Fitting a nanobody to ribosomal protein bL28

How does a binder grip a surface that mixes greasy side chains, charged groups and exposed backbone? This site on the bacterial large ribosomal subunit protein bL28 offers all three, across a strand, a turn and a neighboring helix. Burying nonpolar atoms is generally rewarding, but buried polar groups need partners, and everything must fit.

Target: MSRKCAVTGKGVQTGNNVSHANNKSRRRWLPNLQETSLLSDTLGRMVRLRLSTNGIRTIEHKGGLDAALLDIPDARLNQDARRVKKQIQKAIEAKKATA

Starting nanobody: DVQLVESGGGLVQPGGSLRLSCAASGDISRIQLMGWYRQAPGKQRELVATISKSGVLNYADSVKGRFTISRDNAKNTVYLQMNSLRPEDTAVYYCNAVVRRRGVLNDEYWGQGTLVTVSS

Residues are numbered sequentially along each chain, not by an antibody scheme. All structures and effects here are computed, and none is confirmed by experiment. Each mutant is made from, and compared with, the best design so far, called the reference. Replacements are always in the binder.

1. Problem: L33 in CDR1 rests on target L39, R45 and M46, N58 in CDR2 on R45, and R102 in CDR3 grazes E60. What do L33G, N58F and R102Y do together? Solution: They are expected to hurt. No reliable pose emerges. Losing leucine's nonpolar surface may contribute, but the three effects cannot be separated.

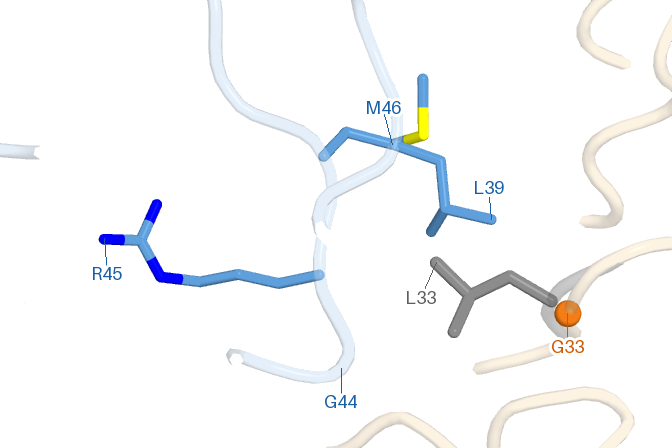
L33G, with the mutant overlaid on the earlier pose, near target L39, G44, R45 and M46 (old side chain gray, new orange, target blue). In every panel, a dashed line is a polar contact in that particular model; the text follows the consensus of the predictions, so the two can differ.

2. Problem: In CDR3, V98 and N106 lie against target M46, and E108 brushes S37. How do V98G, N106Y and E108I fare? Solution: The set is computed to be favorable and becomes the reference. G98 hardly reaches M46. Y106 makes a backbone-to-backbone hydrogen bond with target S37 and covers S37, L38, L39 and M46, while I108 meets S37 and M46. Better coverage of the strand is a plausible cause.

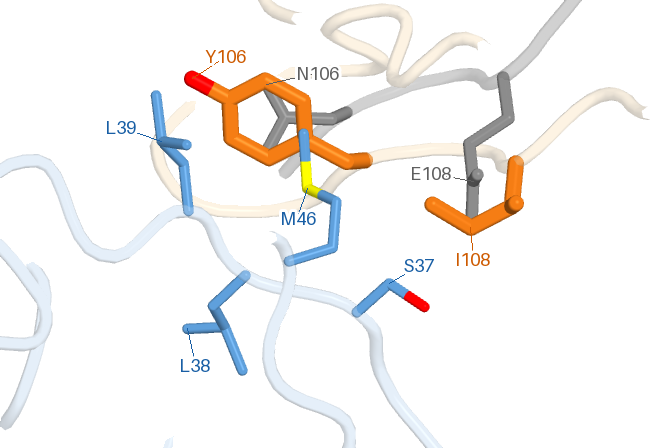
N106Y and E108I beside target S37, L38, L39 and M46.

3. Problem: G98 only skims target M46. What if G98V restores the valine? Solution: Binding is predicted to diminish sharply. Valine regains M46, but binder L33 loses it, and framework L47 loses target R45. The side chain probably crowds its neighbors.

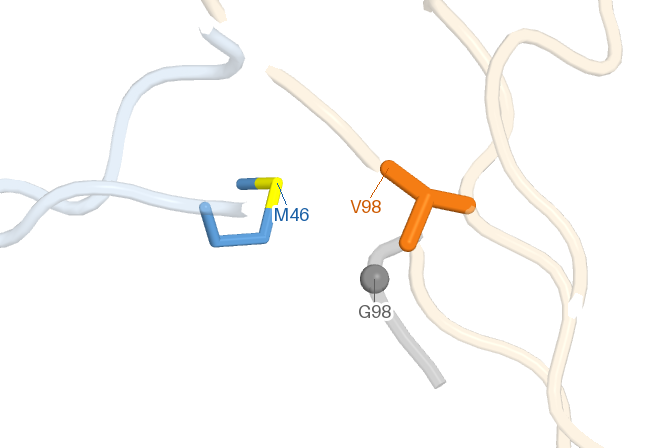
G98V beside target M46.

4. Problem: N58 hydrogen-bonds to the backbone of target L43 and leans on G44. What does N58S do? Solution: This mutant is less likely to bind, by the model. Serine keeps the bond but loses G44, apparently being too short for both jobs.

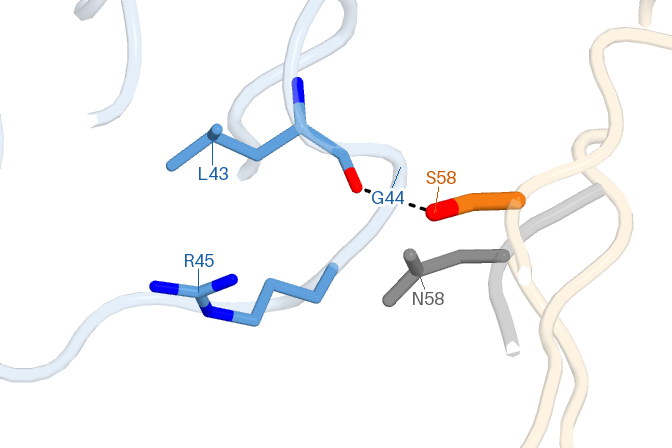
N58S near target L43, G44 and R45.

5. Problem: Y106 spans target S37, L38, L39 and M46. What follows from Y106L? Solution: It is predicted to be harmless, without a gain, so tyrosine stays. Leucine keeps the same partners and the backbone bond, suggesting that neither ring nor hydroxyl is essential.

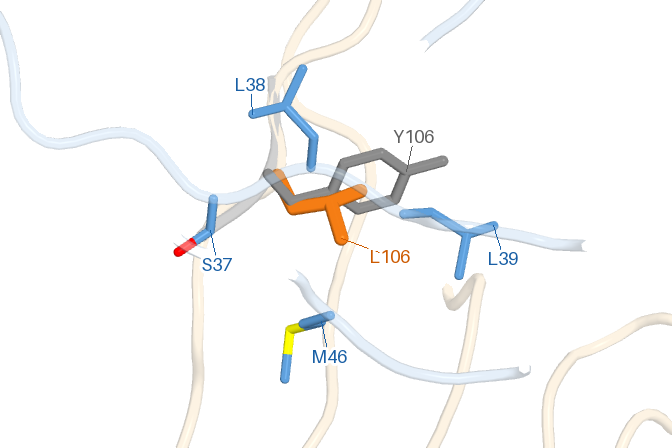
Y106L beside target S37, L38, L39 and M46.

6. Problem: S52 in CDR2 has no lasting contact with the target. How does S52V fare? Solution: It is predicted to boost binding and joins the reference. Valine settles against target L39 and G44, probably filling space with carbon that suits the neighboring leucine.

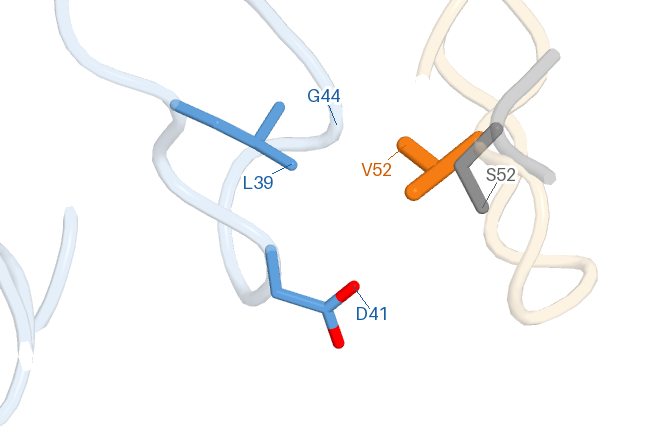
S52V near target L39, D41 and G44.

7. Problem: Y106 still covers the target strand and M46. What about Y106T? Solution: The change is computed to be strongly unfavorable. Threonine retains the backbone bond to target S37 but packs only against M46. It seems too short to cover L38 and L39.

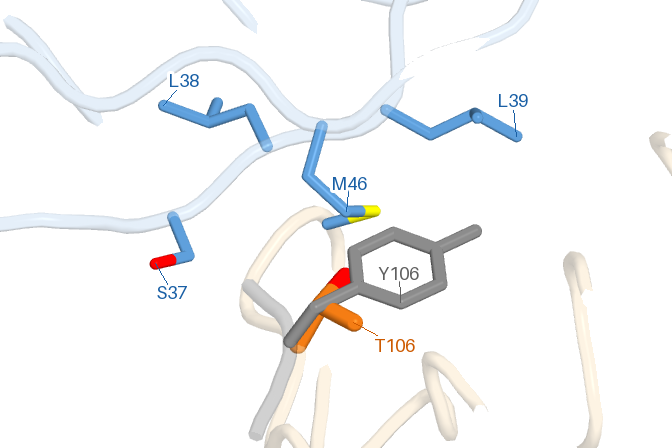
Y106T beside target S37, L38, L39 and M46.

8. Problem: G98 barely reaches target M46. How does G98V behave with V52 present? Solution: It is expected to hurt badly here too. Valine meets M46, but binder L47, V52 and L105 lose target R45, L39 and T36, respectively. Such scattered losses suggest a shifted interface.

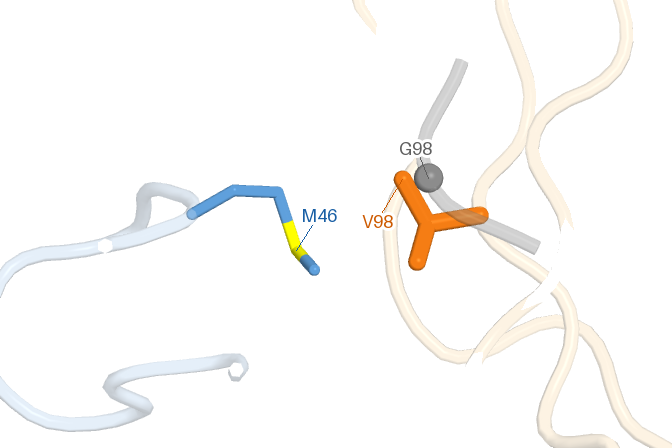
G98V next to target M46.

9. Problem: V104 in CDR3 nestles against target L38, I59 and E60. What does one more carbon, V104I, bring? Solution: The replacement is predicted to be harmful. Isoleucine keeps those partners and adds target I56, so the contacts do not explain the result. The fit may simply be tight.

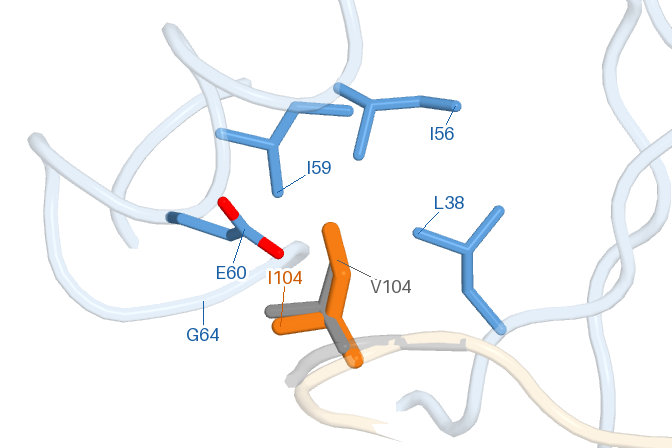
V104I among target L38, I56, I59, E60 and G64.

10. Problem: V52 touches target L39 and G44, L57 has no stable partner, and G98 skims M46. What comes of V52T, L57T and G98V? Solution: Binding is much less likely, by the model. T52 loses L39, T57 grazes L43, and V98 meets M46. G98V alone is computed to be very costly, so the threonines cannot be judged.

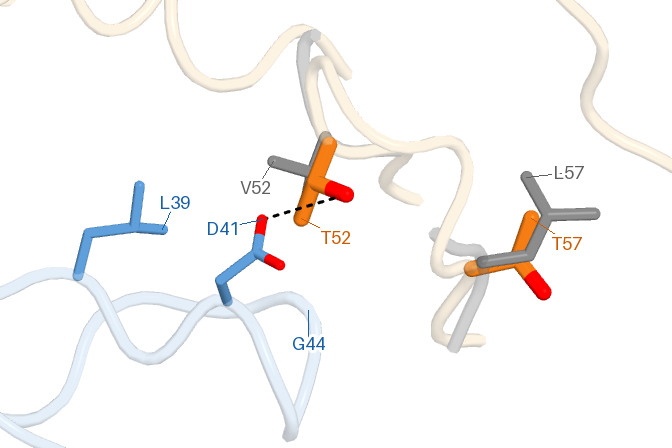
V52T and L57T near target L39, D41 and G44.

11. Problem: L105 in CDR3 contacts target T36 and I56. Does its isomer, through L105I, behave differently? Solution: Isoleucine is expected to help and is carried forward. Its partners are unchanged and offer no explanation, though branching near the backbone may favor an extended conformation beside the target strand.

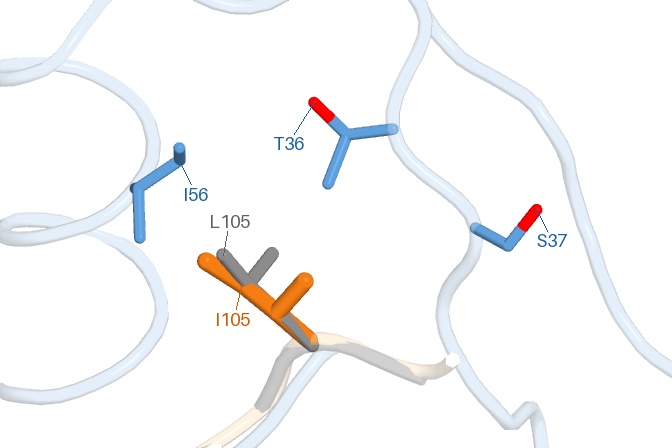
L105I near target T36, S37 and I56.

12. Problem: Y106 holds target S37 through its backbone and lies across L38, L39 and M46. What happens with Y106G? Solution: A steep drop in binding is predicted. The backbone bond survives, but the packing at this position disappears, suggesting that the bond alone is insufficient.

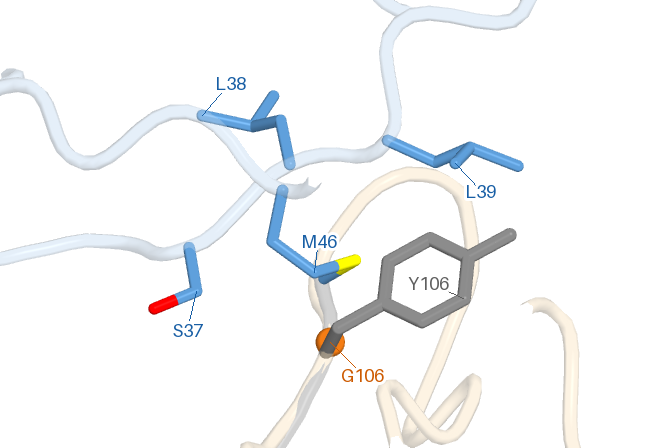
Y106G beside target S37, L38, L39 and M46.

13. Problem: L33 sits against target L39, R45 and M46. What does the larger L33F do? Solution: It is predicted to be very harmful. The ring touches the same residues, while binder S54 loses its hydrogen bond to target D41. The extra bulk may displace CDR2.

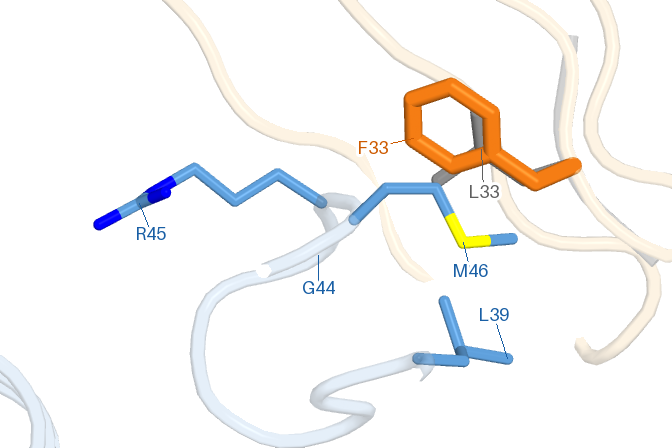
L33F near target L39, G44, R45 and M46.

14. Problem: T50 hydrogen-bonds to the backbone of target G44, S54 bonds to D41, and I105 touches T36 and I56. How do T50E, S54K and I105W fare? Solution: The combination is computed to be highly unfavorable, and no trustworthy pose forms. All three add bulk at existing contacts, so crowding is plausible, but none can be singled out.

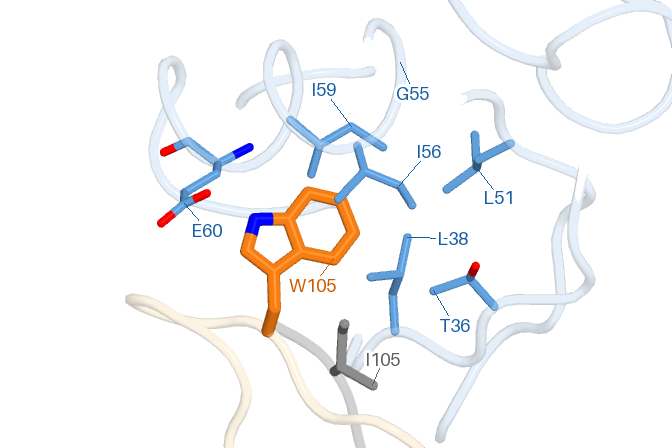
I105W among target T36, L38, L51, G55, I56, I59 and E60.

15. Problem: Y106 lies over target S37, L38, L39 and M46. What does a methyl group offer in Y106A? Solution: Alanine is expected to hurt greatly. Only the backbone bond to S37 remains there. Across the series, this position appears to need roughly leucine's reach or more.

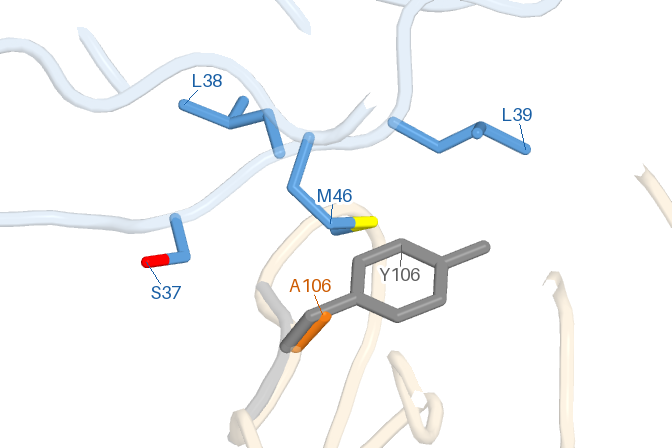
Y106A beside target S37, L38, L39 and M46.

16. Problem: V56 in CDR2 lightly touches target D41, T42 and G44. What results from V56L? Solution: The model makes binding less likely. Leucine only grazes D41 and G44, binder L33 and V52 lose target L39, and the S54 bond to D41 goes. The longer side chain may nudge the turn away.

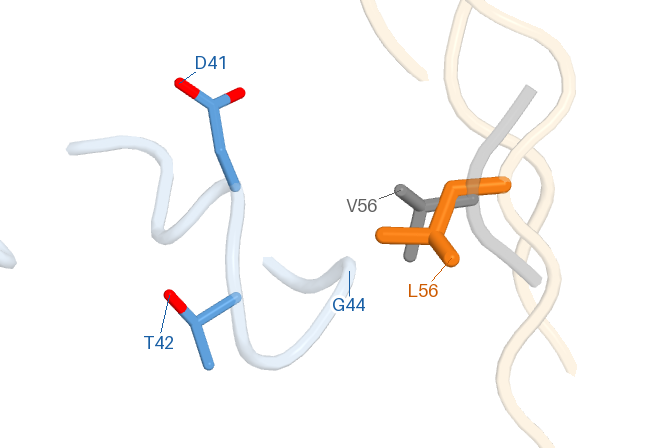
V56L near target D41, T42 and G44.

17. Problem: V52 rests on target L39 and G44. What is the effect of V52G? Solution: It is predicted to diminish binding. Glycine makes no persistent contact, and binder S54 releases target D41. Like serine, it probably leaves a gap that valine fills.

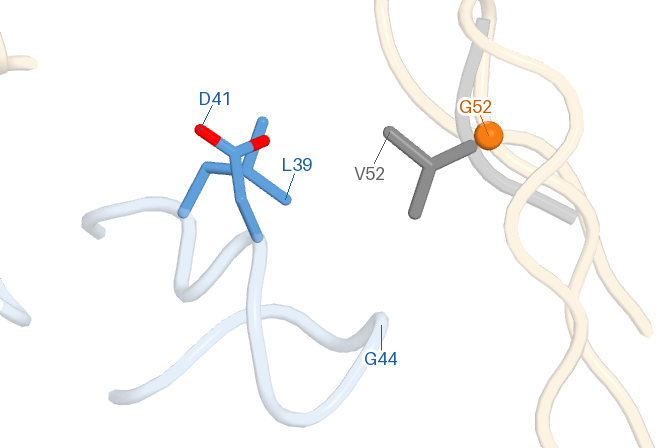
V52G near target L39, D41 and G44.

18. Problem: V104 contacts target L38, I59 and the acidic E60. What does V104R do? Solution: It is computed to be markedly unfavorable. The arginine residue hydrogen-bonds through its backbone to E60, bonds to the backbone of G63 and touches G64, but abandons L38 and I59. Those polar gains apparently cannot repay the lost nonpolar packing.

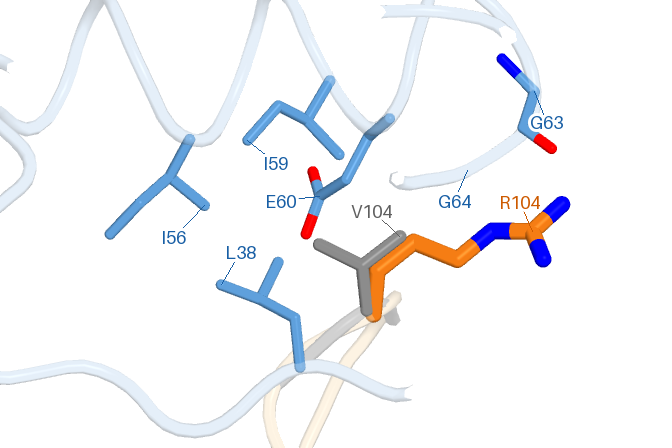
V104R among target L38, I56, I59, E60, G63 and G64.

The best design overall is mutant 11, carrying S52V, V98G, L105I, N106Y and E108I. It has a confidently modelled interface and is far more likely to bind than the start, by the model.

Final nanobody: DVQLVESGGGLVQPGGSLRLSCAASGDISRIQLMGWYRQAPGKQRELVATIVKSGVLNYADSVKGRFTISRDNAKNTVYLQMNSLRPEDTAVYYCNAGVRRRGVIYDIYWGQGTLVTVSS

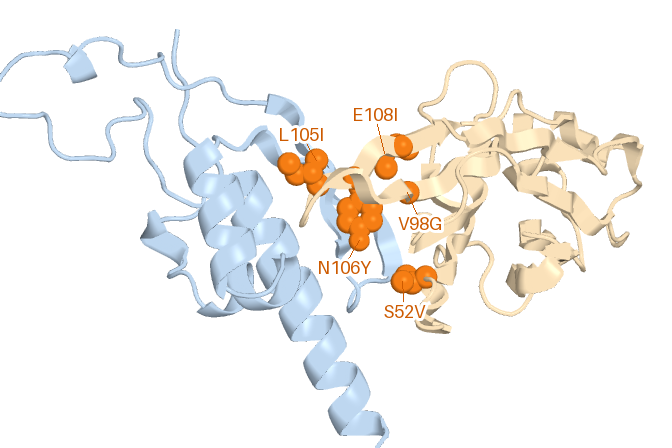
The final complex, with the target pale blue, the binder pale orange and side chains that differ from the start as orange spheres.

So what does this target want? The predictions favor nonpolar coverage of target L38, L39 and M46. In CDR3, that means tyrosine or leucine at 106, its backbone paired with target S37, and glycine at 98. They favor valine at 104 against target L38 and I59, and isoleucine at 105 against T36 and I56. Binder I108 adds contact with target S37 and M46, though it is never tested alone.

Around the target's turn, the predictions favor leucine at binder position 33, valine at 52 and 56, and asparagine at 58. Binder T50 and S54 supply modelled hydrogen bonds to target G44 and D41, and binder L47 rests on target R45. They disfavor short side chains at binder 106, serine or glycine at 52, extra bulk at 33, 56, 98 or 104, and trading the nonpolar contacts of 104 for polar ones.